Scientist: The target is a bacterial 6-carboxy-5,6,7,8-tetrahydropterin synthase, and the binder is a 65-residue minibinder.

Target sequence: MYEVQVQGSFSSAHHLKNYKGKCERVHGHNWKVEIVVWGAELDSEGLLIDFTILKEHLKKVISVLDHRDLNTLLFFREANPTSENICLYIYKKMQSALKKYPVKVKCVTVWENEQKSATYSERIE

Starting design: QLVRDWSREQKIPYYQDLAHAADQVGAIAYDRAKESGGAPADLLTIKESEAAVDYIFEFWDELMQ

Computed backbone of the complex, before any changes:
């Protein structure tokens, strides 16, 4: 299996809700995103997927999050926009974006700052 | 096509934000369903919005050409 990795970033606001209806104050982060995709098949030029193509898909997916309040998105109506759930969102949307390529998303890592990150990984079924 | 129709109906400012526009159709329907106790039309709209966002990400290049 081959793996390739690209990175992107976005800036957004969020807040975490608690079960008693009390809301945390809205605040923002500059999120760094890393995606790893994998597959067994190279194309005729020896590429698993062109880095430029992969990065463009990542940019399109994270552009939905960029300069927005994450709590306004449908996915985050039920799921608090934690770093973990942001990983899951990006993972699911990149799986859709890359459906026609011979690759799968291996994992997504989101850094809320230089010291804190969360990763969502494909589970072996 | 379906996403363009939804964008027009929701007065979305830019076609480049088609995925966000599709998402917001579902977000509005979700809020309505919470108030109404889950009307079937709202639940269907939520599912259609999710599918439209996925479709846009899969076929972005074709949609823009």
């Amino acid at each position: 299996m081959y793996e390739v990795q690209v990175q992107g970033s976005f800036s957004s606001a969020h807040h975490l809700k608690n079960y008693k209806g009390k809301c945390e104050r809205v605040h923002g982060h500059n999120w760094k995103v890393e995606i790893v995709v994998w597959g067994a098949e190279l194309d005729s030029e020896g590429l698993l997927i062109d880095f430029t193509i992969l990065k463009e898909h990542l940019k399109k997916v994270i552009s939905v999050l960029d300069h927005r309040d994450l709590n306004t998105l449908l996915f985050f109506r039920e799921a608090n926009p934690t770093s973990e759930n942001i990983c899951l969102y990006i993972y699911k949307k990149m799986q859709s974006a890359l459906k026609k390529y011979p690759v799968k998303v291996k994992c997504v890592t989101v850094w809320e700052n230089e010291q804190k990150s969360a990763t969502y990984s494909e589970r072996i079924e | 096509q379906l996403v363009r129709d939804w964008s027009r109906e929701q007065k979305i400012p830019y076609y480049q934000d088609l995925a966000h526009a599709a998402d917001q159709v579902g977000a509005i329907a979700y809020d309505r369903a919470k108030e109404s106790g889950g009307a079937p039309a709202d639940l269907l709209t939520i599912k259609e919005s999710e599918a439209a966002v996925d479709y846009i990400f899969e076929f972005w290049d074709e949609l823009m050409q």

How does this design sit on the target?

Colleague: Every structure and outcome here is computed, with no binding measured. The binder lays two helices against the target. Helix 1 runs past the target's R68 and the stretch from T72 to E78. Helix 2 meets the target's K60, V61 and V64, along with the region from K93 to K100. Both helices touch the target's L74, and several acidic binder residues pair with target lysines and arginines.

Scientist: Take Y30->R in helix 1. The tyrosine lies against the target's L74, R77 and E78.

Colleague: That variant is expected to be a much weaker binder than the start, and it has no reliable docked position. Arginine probably covers L74 less well than a ring does, and it brings positive charge close to R77.

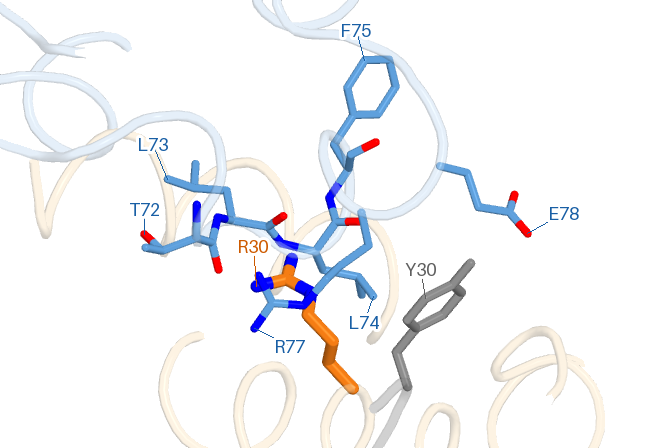
Y30->R overlaid on the starting pose near target L74, R77 and E78, with the old side chain gray, the new one orange and target residues blue. Dashes in these pictures mark polar contacts in a single prediction; only those that persist from model to model count as bonds in the text.

Scientist: What about A27->D, a turn earlier, where alanine touches the target's L74?

Colleague: Expect a far weaker binder than the start. With no dependable pose, I can only infer the reason: a carboxylate pressed against leucine would shed water without finding a polar partner.

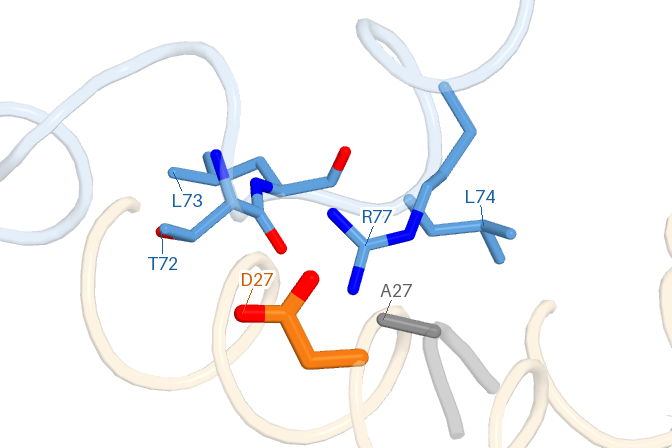
A27->D overlaid on the starting pose, beside target L73, L74 and R77.

Scientist: H20 in helix 1 rests on the target's R68 and hydrogen bonds to it. How does H20->F fare?

Colleague: It is expected to be a much weaker binder than the start, with its placement uncertain. Phenylalanine keeps a ring but lacks histidine's nitrogens, which suggests that this position needs hydrogen bonding.

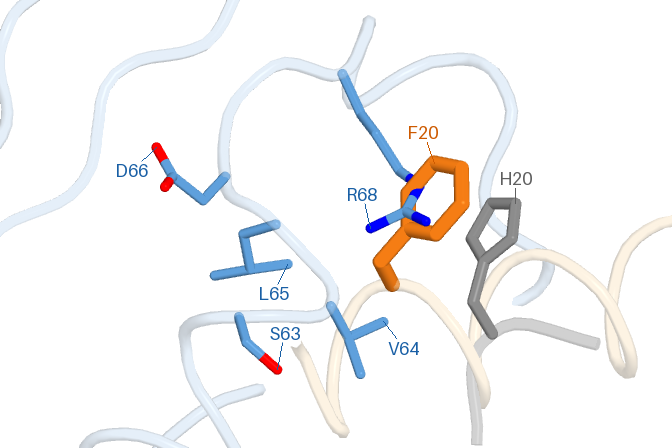
H20->F overlaid on the starting pose, near target V64, D66 and R68.

Scientist: In helix 2, I46 contacts the target's L74. What does I46->A do?

Colleague: Compared with the start, a far weaker binder is expected. No clear arrangement emerges, but alanine is probably too short to reach the leucine and may also loosen the binder's own packing.

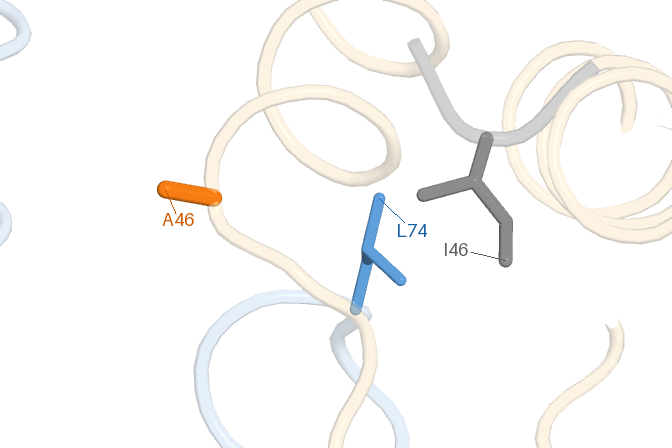
I46->A overlaid on the starting pose, with target L74.

Scientist: Q24 in helix 1 hydrogen bonds to the backbone of the target's T72. What happens with Q24->I?

Colleague: The variant is expected to be a much weaker binder than the start and cannot be placed reliably. Isoleucine's side chain cannot make that bond, so it may leave a backbone group covered but unpaired.

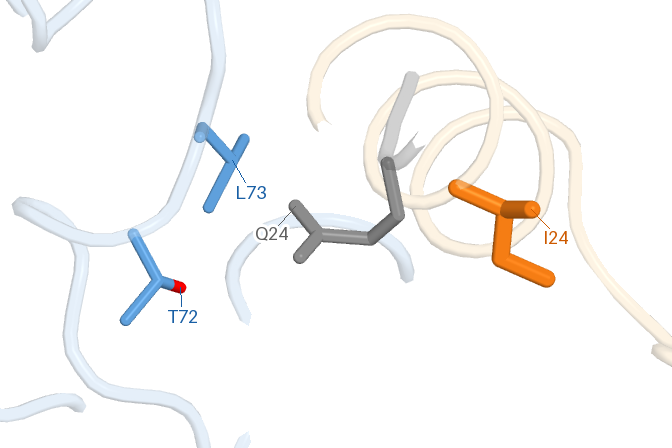
Q24->I overlaid on the starting pose, with target T72 and L73.

Scientist: And E58->W in helix 2? The glutamate lies along the target's K99.

Colleague: Relative to the start, it is expected to be a far weaker binder. Its contacts are uncertain. Tryptophan removes a negative charge from a lysine-rich neighborhood, and its bulk may fit poorly there.

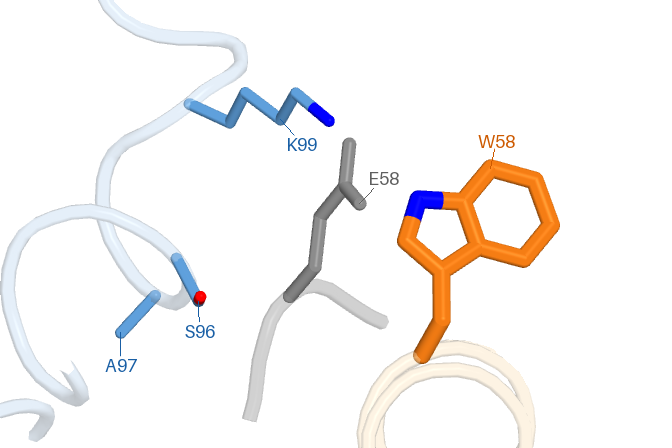
E58->W overlaid on the starting pose, near target S96, A97 and K99.

Scientist: D23 in helix 1 touches the target's L73 and L74 and hydrogen bonds to the L74 backbone. How about D23->F?

Colleague: A much weaker binder than the start is expected, with no settled pose. Two neighboring leucines make the spot look hydrophobic, but the backbone bond probably matters, and a large ring may not fit.

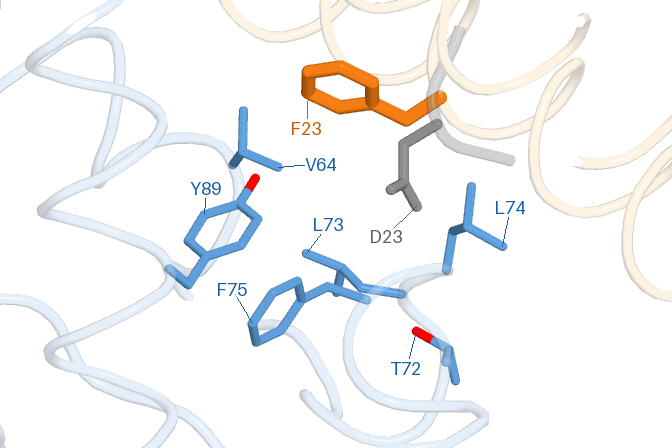
D23->F overlaid on the starting pose, among target L73, L74, F75 and Y89.

Scientist: What if that same aspartate is replaced through D23->R?

Colleague: This too is expected to be a far weaker binder than the start, and its position is unresolved. Arginine is polar, but it is long, positive and a hydrogen bond donor. The two substitutions together suggest a need for a short acceptor.

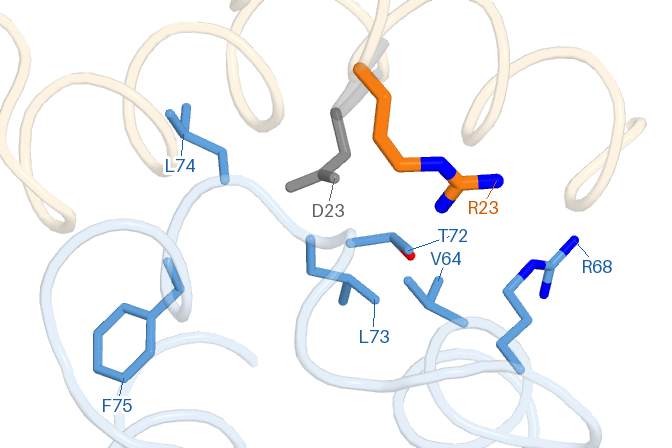
D23->R overlaid on the starting pose, near target R68, L73 and L74.

Scientist: D31 in helix 1 leans on the target's R77 and forms a salt bridge with it. What comes of D31->L?

Colleague: It is expected to be a much weaker binder than the start. There is no trustworthy pose to inspect, but leucine can offer only nonpolar contact, so the charge pair is the likely loss.

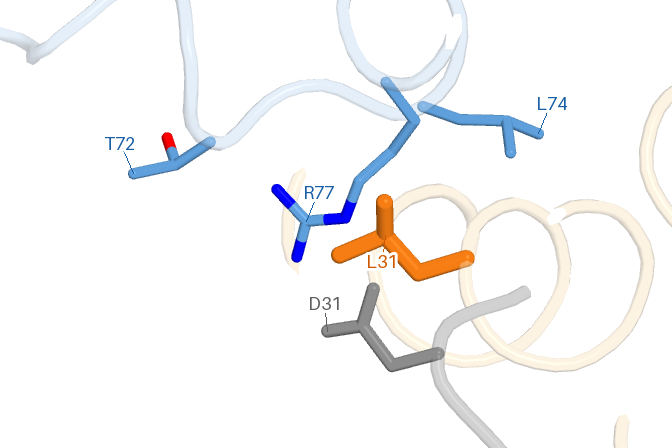
D31->L overlaid on the starting pose, with target T72, L74 and R77.

Scientist: Back at the tyrosine over the target's L74, R77 and E78, how does Y30->L do?

Colleague: Expect a far weaker binder than the start, without a well-defined docking. Being hydrophobic is apparently not enough here. Tyrosine's reach and flat face may be what let it span three residues.

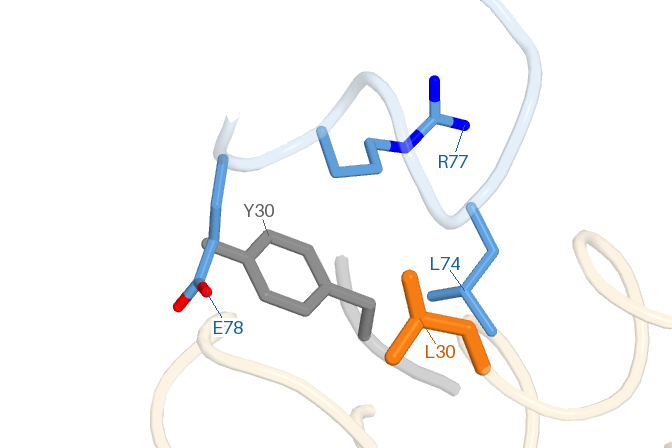
Y30->L overlaid on the starting pose, with target L74, R77 and E78.

Scientist: And Q24->W, at the glutamine that bonds to the target's T72 backbone?

Colleague: Against the start, that is expected to be a much weaker binder, and its placement is unclear. Tryptophan can donate a hydrogen bond, but its rigid ring probably cannot match the geometry of a slim, flexible amide.

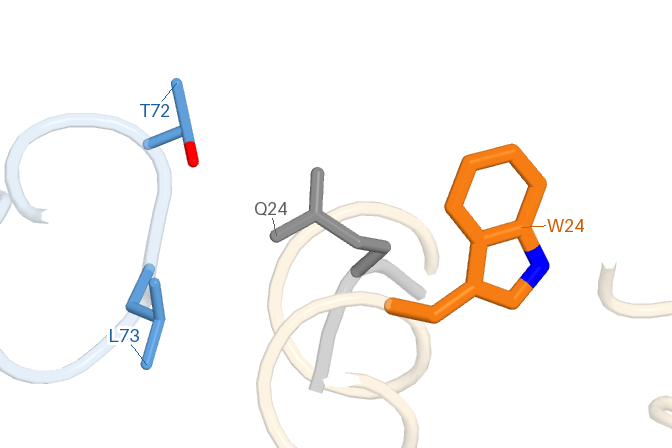
Q24->W overlaid on the starting pose, beside target T72 and L73.

Scientist: F59 in helix 2 makes no consistent contact with the target. What does F59->N give?

Colleague: It is expected to be a much stronger binder than the start and becomes the running best. N59 hydrogen bonds to the target's K100. Nearby, the binder's E58 gains a salt bridge with target K99, and its F57 adds packing and a backbone hydrogen bond with target K60, while its V53 loses touch with target K93. A small polar residue seems to suit the lysine-bearing loop and may help this end of the helix settle.

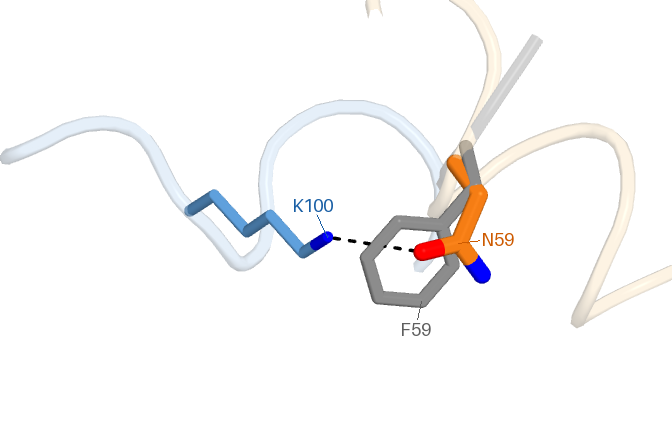
F59->N beside target K100.

Scientist: With N59 carried forward, Q16 in helix 1 touches the target's S63. What about Q16->I?

Colleague: A stronger binder is expected, so the running best now carries both I16 and N59. Isoleucine keeps the S63 contact and also reaches the target's V64, and the binder's D17 picks up the salt bridge with target R68 that is also seen in the start. Nonpolar packing against the valine is a plausible source of the gain.

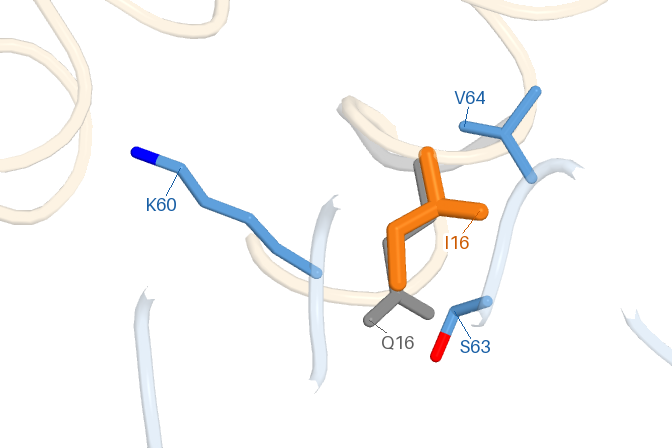
Q16->I with target K60, S63 and V64.

Scientist: On that design, E62 in helix 2 forms a salt bridge with the target's K100. How does E62->Q compare?

Colleague: It is expected to be about as strong a binder as the running best, which keeps E62. Glutamine has no lasting contact with the target. The bridge therefore looks dispensable, perhaps because it is exposed to water and N59 offers K100 another partner.

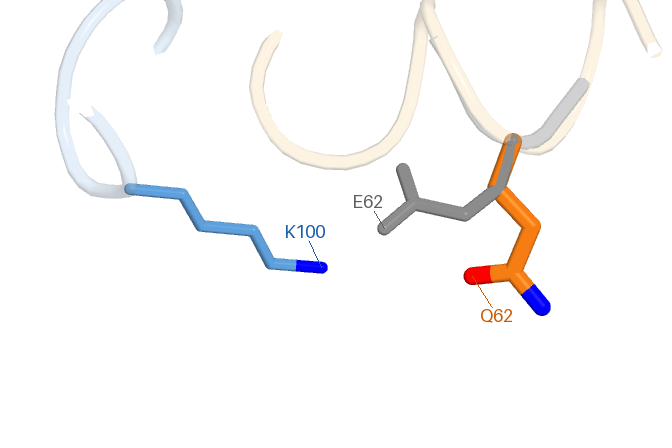
E62->Q beside target K100.

Scientist: F57 in helix 2 sits among the target's K60, V61, V64, K93 and A97, with a backbone hydrogen bond to K60. What happens with F57->V?

Colleague: That variant is expected to be a far weaker binder than the running best. Valine touches only K60 and V61. The binder's D54 also loses target S96, and its I16 loses target V64. New contacts from binder H20 to target V64 and from binder D61 to target K60 evidently do not compensate. The ring probably fills a space between two target helices that valine cannot span.

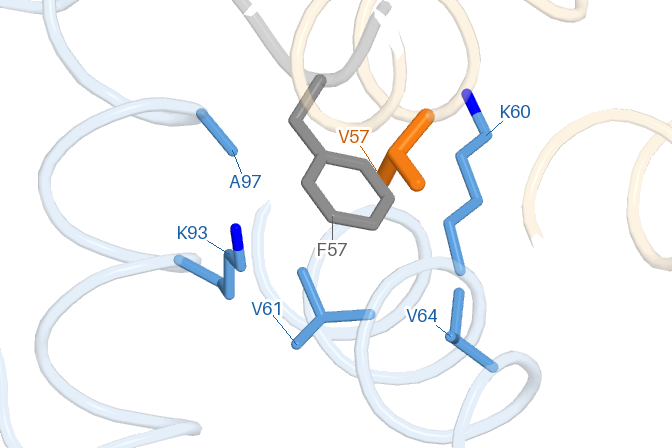
F57->V among target K60, V61, V64, K93 and A97.

Scientist: What about H20->R, at the histidine that lies against the target's R68 and bonds to it?

Colleague: Expected binding is essentially unchanged, and the running best keeps histidine. Arginine hydrogen bonds to the backbone of the target's S63 and D66 and contacts its V64 and R68, putting two positive charges close together. The binder's I16 trades target V64 for K60, its D17 loses the R68 bridge, and its D23 stops packing against target L74. Gains and losses may cancel. Alongside H20->F, made on the starting design, this suggests that hydrogen bonding matters more here than a ring.

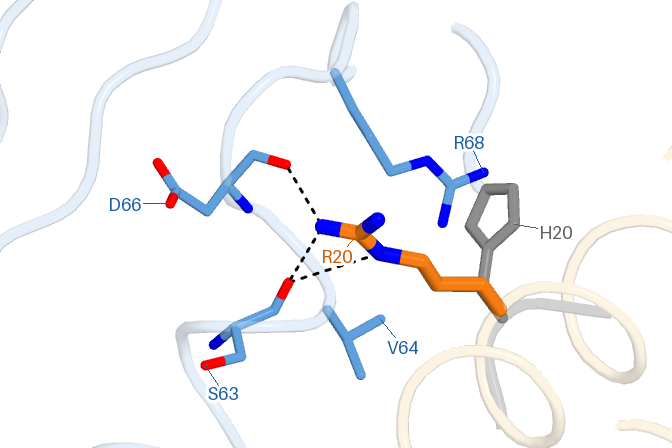
H20->R with target S63, V64, D66 and R68.

Scientist: The binder's Y30 still covers the target's L74, R77 and E78. How does Y30->E fare?

Colleague: A much weaker binder than the running best is expected, with no reliable pose. Glutamate could in principle pair with R77, but it would also sit near E78 and the leucine. Since positive, aliphatic and negative replacements all do poorly, the missing ring is the simplest explanation.

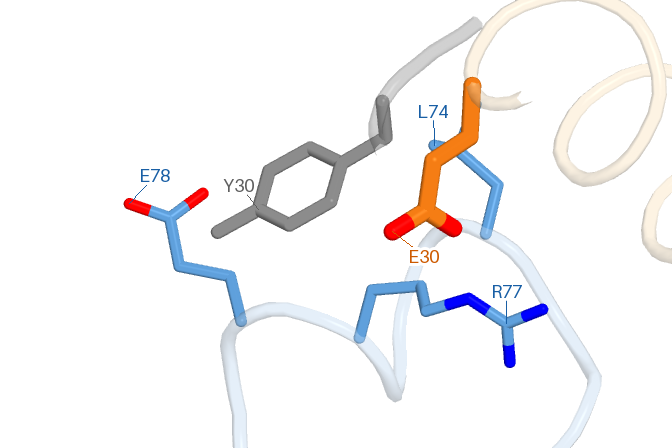
Y30->E overlaid on the earlier design's pose, with target L74, R77 and E78.

Scientist: G26 in helix 1 only grazes the target's L74. What does G26->P do?

Colleague: It is expected to be a far weaker binder than the running best, and its docking is uncertain. Proline lacks the backbone NH that a helix relies on, so it probably distorts the segment carrying the binder's D23, A27 and Y30.

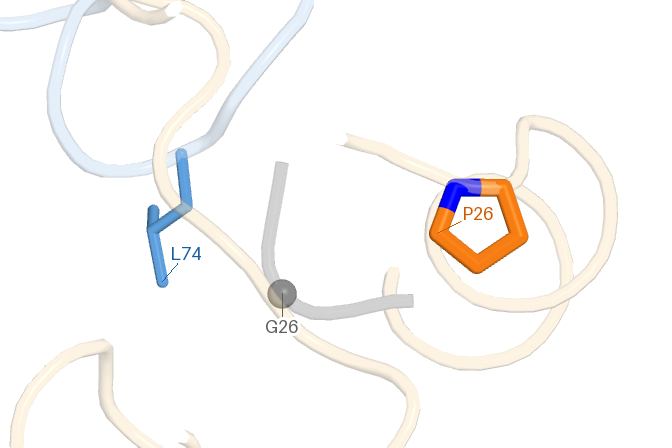
G26->P overlaid on the earlier design's pose, beside target L74.

Scientist: In the running best, D61 in helix 2 hydrogen bonds to the target's Y101. And D61->A?

Colleague: Expect a much weaker binder than the running best. Alanine makes no regular target contact. The binder's R8 and D17 lose their salt bridges with target E56 and R68, and its I16 leaves target V64, although its Y15 gains contact with target K60 and its W60 bonds to target H57. Changes across both helices suggest that the aspartate helps set the binder's overall position.

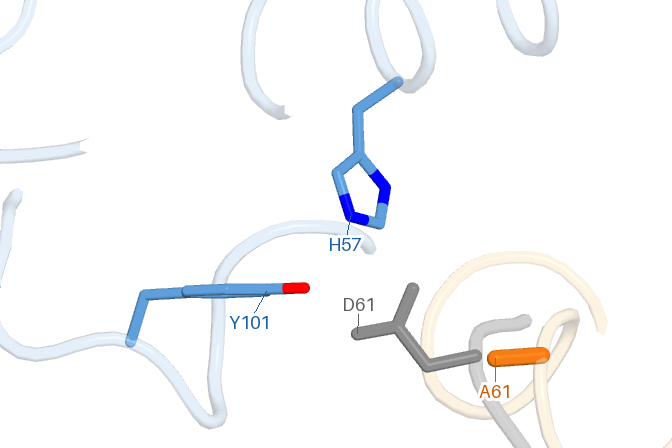
D61->A with target H57 and Y101.

Scientist: Which design comes out best overall?

Colleague: The one carrying F59->N and Q16->I, which is expected to be a far stronger binder than the start and has a confidently predicted interface.

Its sequence: QLVRDWSREQKIPYYIDLAHAADQVGAIAYDRAKESGGAPADLLTIKESEAAVDYIFENWDELMQ

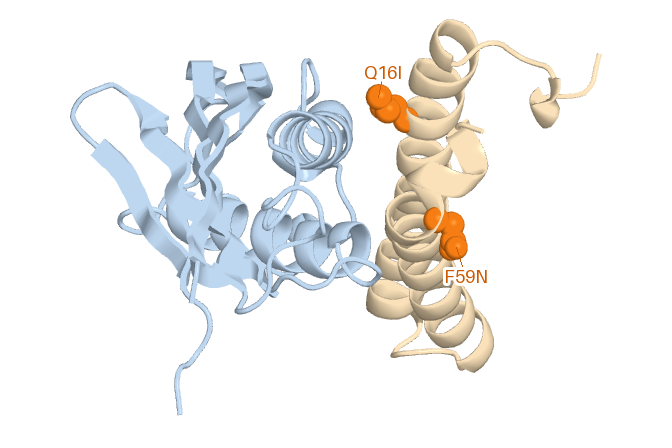
The whole final complex, with the target pale blue, the binder pale orange and the side chains from Q16->I and F59->N as orange spheres.

Scientist: So what does this target want from a binder?

Colleague: The predictions favor close packing on two nonpolar patches. Around the target's L74, the binder does best with aromatic Y30, small A27 and the bulk of I46. At the target's V61, V64 and A97, it does best with the large ring of F57, while I16 adds nonpolar contact with V64.

Around those patches, the predictions favor specific polar partners. The binder's short D23 and flexible Q24 bond to the target's backbone, its N59 bonds to target K100, and its acidic D31, E58 and D61 meet target R77, K99 and Y101 respectively. Binder position 20 accepts histidine or arginine, both able to hydrogen bond, and position 62 can give up its charge.

The predictions argue against shrinking the packing residues, placing charge at binder positions 27 or 30, swapping those polar partners for hydrophobic side chains, and putting proline in the middle of helix 1.